# A minibinder at the surface of a Desulfobacula protein

Our target is a predicted DNA-binding protein from Desulfobacula, or possibly one domain of it: MDTATFIKVSRKALGLTQDQLSPLINKKRYNISFYESGKTTPPGDVVLKIIQLRFPELCLSDTHSKSEDNPKTGKKQTESPKMLVA

We start from this 64-residue minibinder: MSEEEIKKLLKELEELLFVIIVAAKYIKKNRNNKKYLKKFKKIRKKMKARFKKELRILKALLNQ

This is the structural model for those sequences.
Amino acid sequence: MDTATFIKVSRKALGLTQDQLSPLINKKRYNISFYESGKTTPPGDVVLKIIQLRFPELCLSDTHSKSEDNPKTGKKQTESPKMLVA
Amino acid sequence: MSEEEIKKLLKELEELLFVIIVAAKYIKKNRNNKKYLKKFKKIRKKMKARFKKELRILKALLNQ
Repeated sequence: MDTATFIKVSRKALGLTQDQLSPLINKKRYNISFYESGKTTPPGDVVLKIIQLRFPELCLSDTHSKSEDNPKTGKKQTESPKMLVA
Repeated sequence: MSEEEIKKLLKELEELLFVIIVAAKYIKKNRNNKKYLKKFKKIRKKMKARFKKELRILKALLNQ
């Protein structure tokens, strides 16, 4: 199992074309084509973004707590709203 | 239908394993980038935990 296959499978699982994925990971379509063919090794930020798109609850696990309240200190990343809605 | 549940769990286990393997590769690639290293380690840990849980459910279905 290689990273190129992971990107292609993940894009197809999301139901996206390369053009549609492009703005979501801030990469041009030709970069995505190179990643999926194995011509270019994706950088870590691309892989993180794809995992985050595919498994959004996983990447926010530290902020995935039951509380998102804003105490008066304001150190609480007020926009981490990954809550358990189900 | 437990057969459909088994097929679904097998597919999810395969997908989780794929993420675990990719995260392990990027842990090695990002040894000198503590931000990405921490993020990939967290992903691998969480996906391993979910894999173990779903594997237990699969084993229970197979023993029914």

The binder's two helices meet a site formed by the target's N-terminus, including Met1 and Phe6, and the stretch from Thr41 to Asp62. There, a helix carrying Val47, Leu48 and Ile51 leads toward Phe55 and Leu58.

All the structures and binding effects we discuss come from prediction, not measurement. Each trial is compared with the parent sequence, meaning the best design so far.

## K25N and Y26T

At first look, K25N with Y26T seems to hurt predicted binding badly. In the parent, binder Lys25 hydrogen-bonds to the backbone of target Met1. Binder Tyr26 lies against the target's Thr3, Gly44 and Val47 and hydrogen-bonds to the Pro42 backbone. Shorter side chains may not reach these partners, but the variant cannot be placed reliably, and we cannot separate the two replacements.

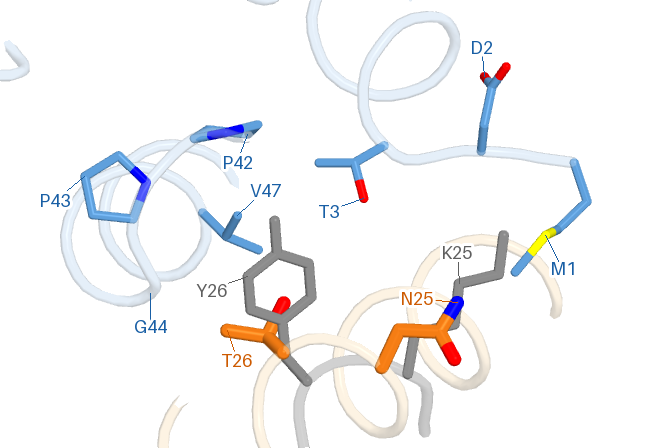
Y26T and K25N near Met1, Thr3, Pro42 and Val47, with old side chains gray, new ones orange and target residues blue. Each close-up shows one of several predicted models, with close polar atoms joined by dashes; the discussion ignores those that don't recur across predictions.

## I43L and R50G

The I43L and R50G variant should, by prediction, bind much less tightly than the parent sequence. Leucine preserves isoleucine's contact with target Ile51, while glycine gives up arginine's salt bridge to target Glu57. Glycine also tends to destabilize helices, making it a plausible cause, though leucine's different shape could matter too.

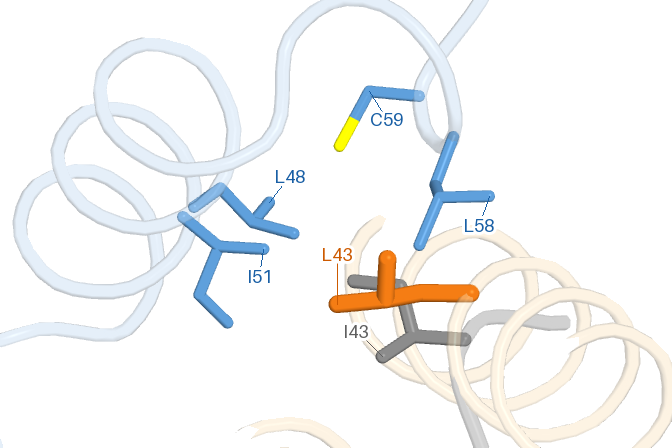
I43L beside target Leu48, Ile51, Leu58 and Cys59.

## F18Y and M47Y

With F18Y and M47Y, the modelled interaction loses strength against the parent. Binder residue 18 keeps the target's Met1 and Phe6 but trades Thr5 for Val9. Residue 47 still meets target Phe55 and Leu58, while the salt bridge from binder Arg50 disappears. Either new hydroxyl may be awkward in these oily surroundings.

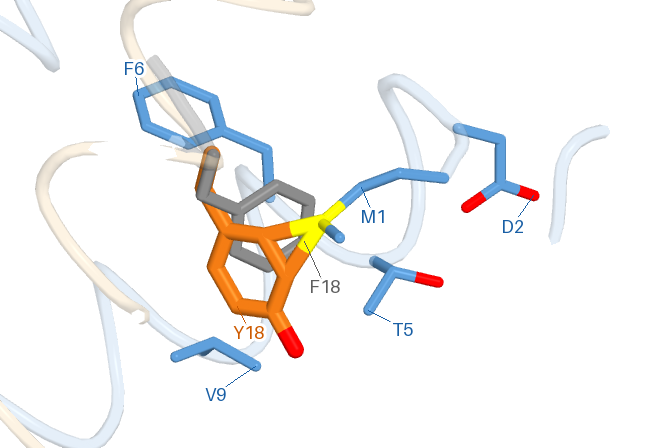
F18Y with target Met1, Thr5, Phe6 and Val9.

## V22M

As a variant of the parent, V22M is a far weaker predicted binder. Valine touches target Phe6, and methionine reaches Thr3, Val47 and Ile51 as well. But the neighbors pay: binder Phe18 shifts from Thr5 to Asp2, Val19 leaves Ile51, and Lys25 loses its hydrogen bond. The longer side chain may be crowding the interface.

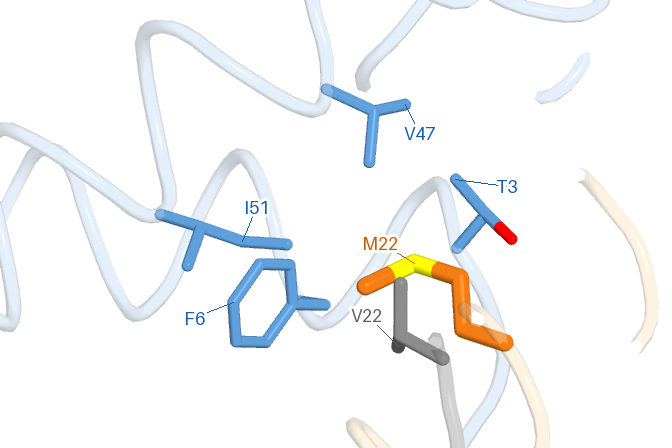
V22M among target Thr3, Phe6, Val47 and Ile51.

## M47N

Computed affinity after M47N is sharply reduced. Methionine rests against the target's Phe55 and Leu58, whereas asparagine only grazes Leu58. A polar amide probably suits this patch poorly, since those side chains offer no hydrogen bonds to replace the ones it makes with water.

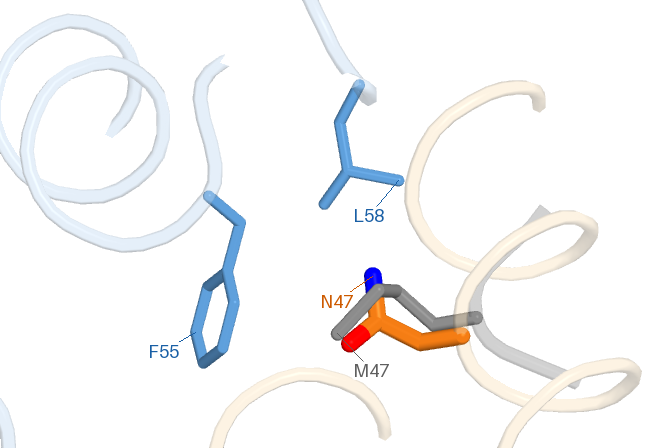
M47N next to target Phe55 and Leu58.

## Y26L

Here we examine Y26L, which greatly diminishes predicted binding. Tyrosine spans the target's Thr3, Gly44 and Val47 and bonds to the Pro42 backbone, but with leucine no dependable binding arrangement emerges. This replacement stands alone, so we can infer that hydrophobicity is not enough. The ring, the hydroxyl or both seem necessary.

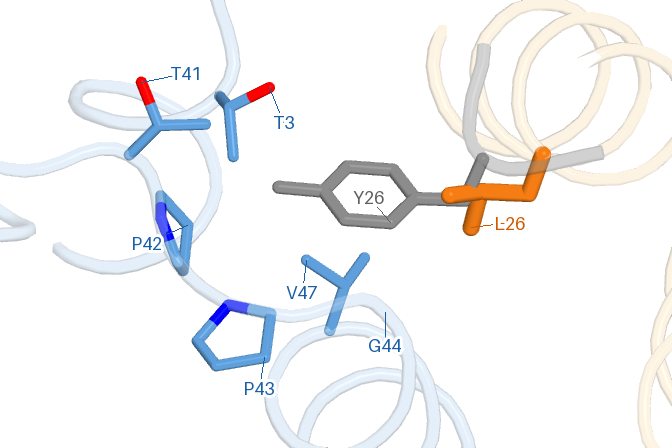
Y26L near target Thr3, Pro42, Gly44 and Val47.

## Y36K

Y36K seems roughly neutral for predicted binding. Tyrosine's packing against target Asp45 and Leu48 gives way to a salt bridge between lysine and Asp45. One kind of interaction apparently compensates for the other, and we keep the parent.

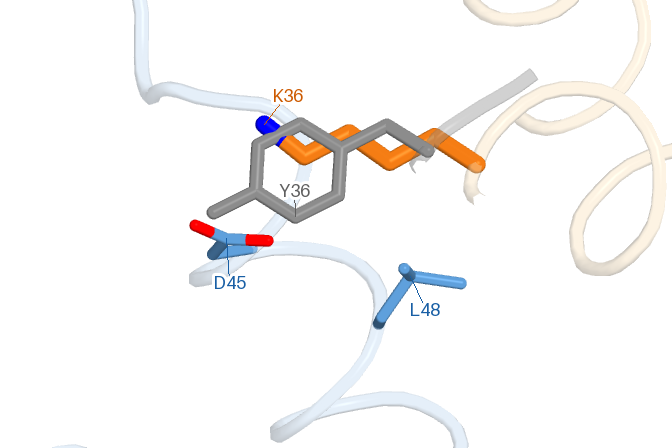
Y36K beside target Asp45 and Leu48.

## K25W and K42W

The K25W and K42W variant is expected to bind less tightly than the parent. Binder residue 25 exchanges its hydrogen bond to Met1 for contact with target Thr3 and Thr41. Residue 42, which only brushed target Cys59 and Ser61, now lies against Leu58 and Leu60. The added bulk may not repay the lost bond and charges, though neither tryptophan is tested alone.

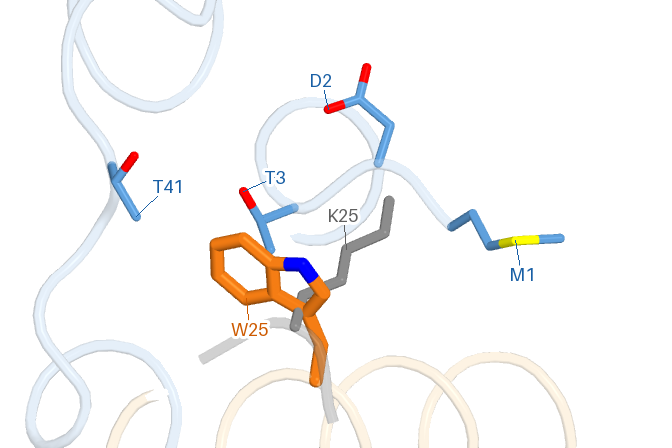
K25W with target Met1, Asp2, Thr3 and Thr41.

## Y36L

With Y36L, the modelled interaction gains strength over the parent. Tyrosine touches target Asp45 and Leu48; leucine keeps Leu48 and meets Gly44 instead. Binder Ile43 also picks up target Leu58. A compact hydrophobic side chain may let the helix settle more snugly. We carry Y36L forward into the parent sequence.

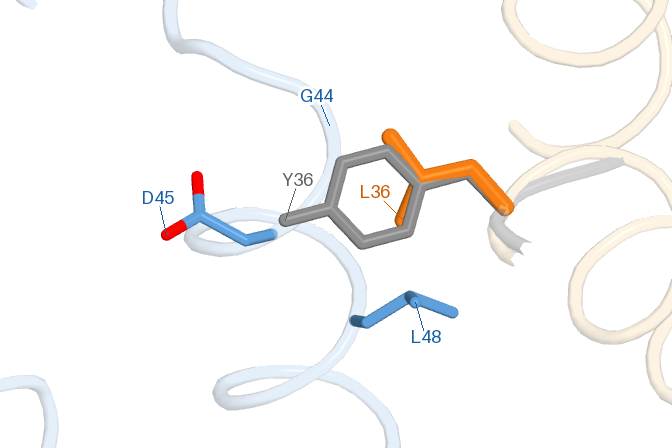
Y36L near target Gly44, Asp45 and Leu48, with the old binder superimposed on the new pose.

## K7M

As a variant of this parent, K7M is predicted to be about equally effective. Neither lysine nor methionine makes lasting contact with the target, which probably explains the indifference. Lys7 stays.

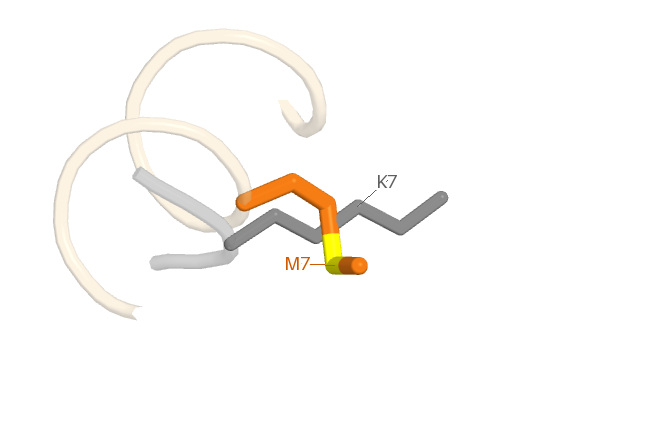
K7M, with no target residue close enough to be drawn.

## F40Y and K46R

Predicted affinity after F40Y and K46R is reduced. Binder residue 40 retains the target's Gly44, Val47 and Leu48 and adds hydrogen bonds to the Gly44 and Leu48 backbones. Residue 46 switches from packing against target Leu58 to bonding with its backbone, and binder Ile43 loses Leu58. The new bonds may not cover the cost of burying polar groups and giving up that packing.

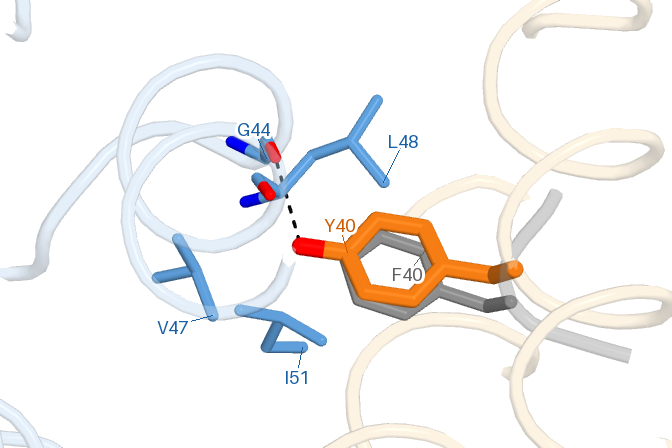
F40Y among target Gly44, Val47, Leu48 and Ile51.

## E15Y and L61E

Here we examine E15Y with L61E, and computed binding is essentially unaffected. Binder Glu15 forms a salt bridge with target Arg54. Tyrosine instead covers Phe6, Val9, Ser10, Arg54 and Phe55 and hydrogen-bonds to Ser10. Binder residue 61 has no persistent partner either way. Elsewhere, binder Leu16 and Arg50 gain target Phe55 as Val19 loses it, Leu36 gains Asp45, and Ile43 loses Leu58. These exchanges appear to balance, so the parent stands.

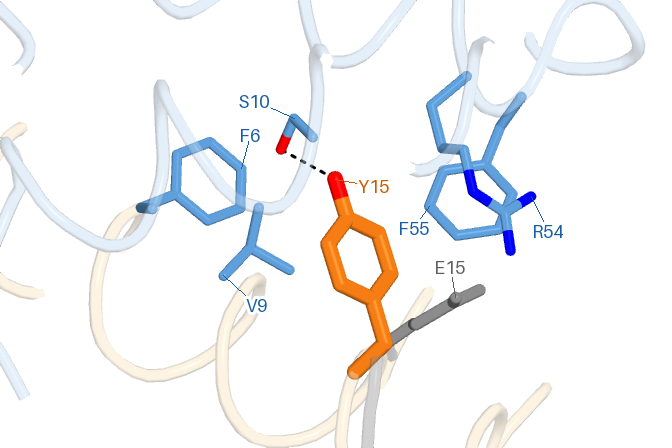
E15Y near target Phe6, Val9, Ser10, Arg54 and Phe55, with the old binder superimposed on the new pose.

## E5Y

A quick look at E5Y suggests no real change in predicted binding. Neither glutamate nor tyrosine engages the target consistently, so the ring seems to have nothing to add. We keep Glu5.

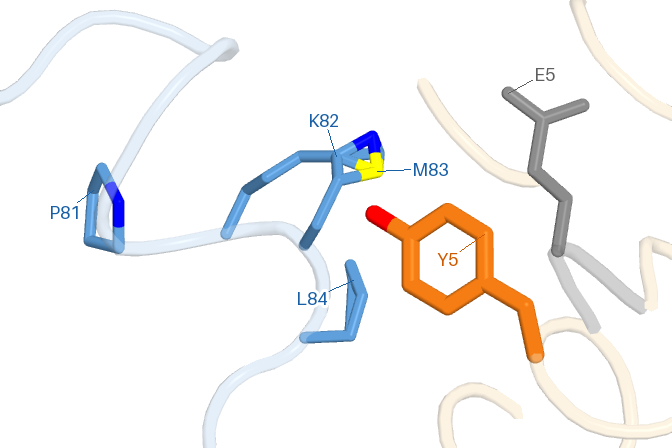
E5Y with target Pro81, Lys82, Met83 and Leu84.

## V22I and M47A

The V22I and M47A variant should, by prediction, bind more tightly than the parent. Isoleucine keeps valine's contact with target Phe6 and adds Thr3. Methionine in this parent touches only target Leu58, and alanine preserves that contact. Binder Glu15 also gains target Phe55, and Lys42 forms a salt bridge with Asp62.

Isoleucine may fill space without methionine's excess length at 22, while alanine is nonpolar and favors helices. We cannot divide the credit, and both replacements enter the parent sequence.

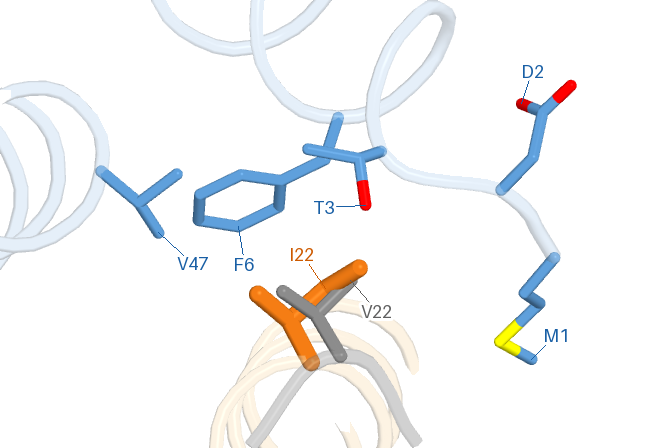
V22I beside target Met1, Thr3, Phe6 and Val47.

## I43T

With I43T, the modelled interaction loses a great deal of strength. Isoleucine touches the target's Ile51, Leu58 and Cys59. Threonine keeps Ile51 but otherwise offers a hydrogen bond to the Leu58 backbone. New contacts from binder Val19 to Ile51 and Leu36 to Asp45 do not rescue it. This hydrophobic cluster probably needs a larger, nonpolar partner.

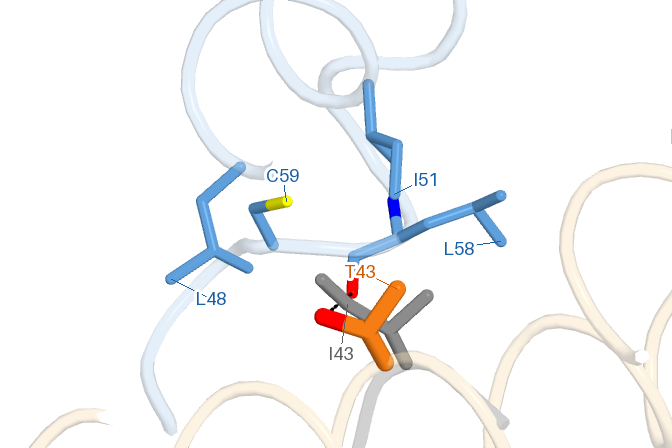
I43T among target Leu48, Ile51, Leu58 and Cys59.

## Y26A and I43T

The variant combining Y26A and I43T is a far weaker predicted binder than the parent. Alanine retains none of tyrosine's contacts around target Pro42, and threonine only skims Leu48, Ile51, Leu58 and Cys59. Binder Leu36 gains target Asp45, but Phe18 loses Thr5. Since I43T is already very costly alone, we cannot tell how much alanine contributes.

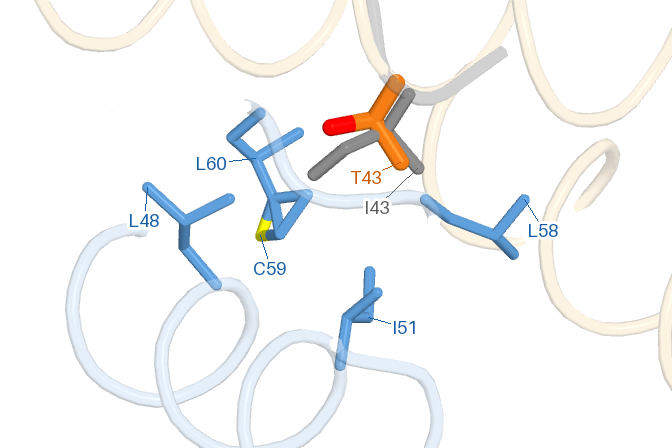
I43T, in the variant also carrying Y26A, near target Leu48, Ile51, Leu58, Cys59 and Leu60.

## What the target wants

Our best design carries Y36L, V22I and M47A, and it is predicted to bind far better than the starting sequence, with a confidently modelled interface: MSEEEIKKLLKELEELLFVIIIAAKYIKKNRNNKKLLKKFKKIRKKAKARFKKELRILKALLNQ

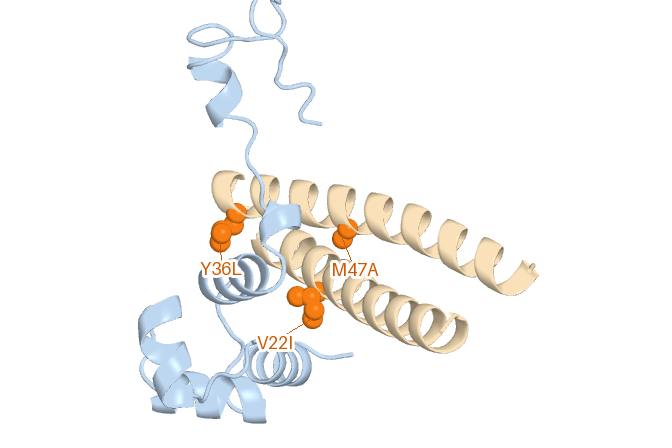
The whole final complex, with the target pale blue, the binder pale orange and side chains that differ from the start as orange spheres.

The predictions favor a closely fitted, mostly hydrophobic face. On the binder's first helix, Phe18, Val19 and a branched residue at 22 surround target Phe6. Tyr26 supplies both a ring and a hydrogen bond to the Pro42 backbone, and every variant lacking it fares much worse.

On the second helix, the predictions favor leucine at 36 by target Gly44, phenylalanine at 40 against Val47 and Leu48, and isoleucine at 43 against Ile51, Leu58 and Cys59. A nonpolar residue as small as alanine serves at 47, at least alongside Ile22. Binder Glu15 and Lys42 add salt bridges to target Arg54 and Asp62, though the first appears replaceable.

They disfavor methionine at 22, threonine at 43 and asparagine at 47. Paired trials also urge caution with tyrosine at 18, 40 or 47, tryptophan at 25 or 42, and glycine at 50. Extra contacts alone do not ensure better predicted binding here, so check what each replacement costs its neighbors.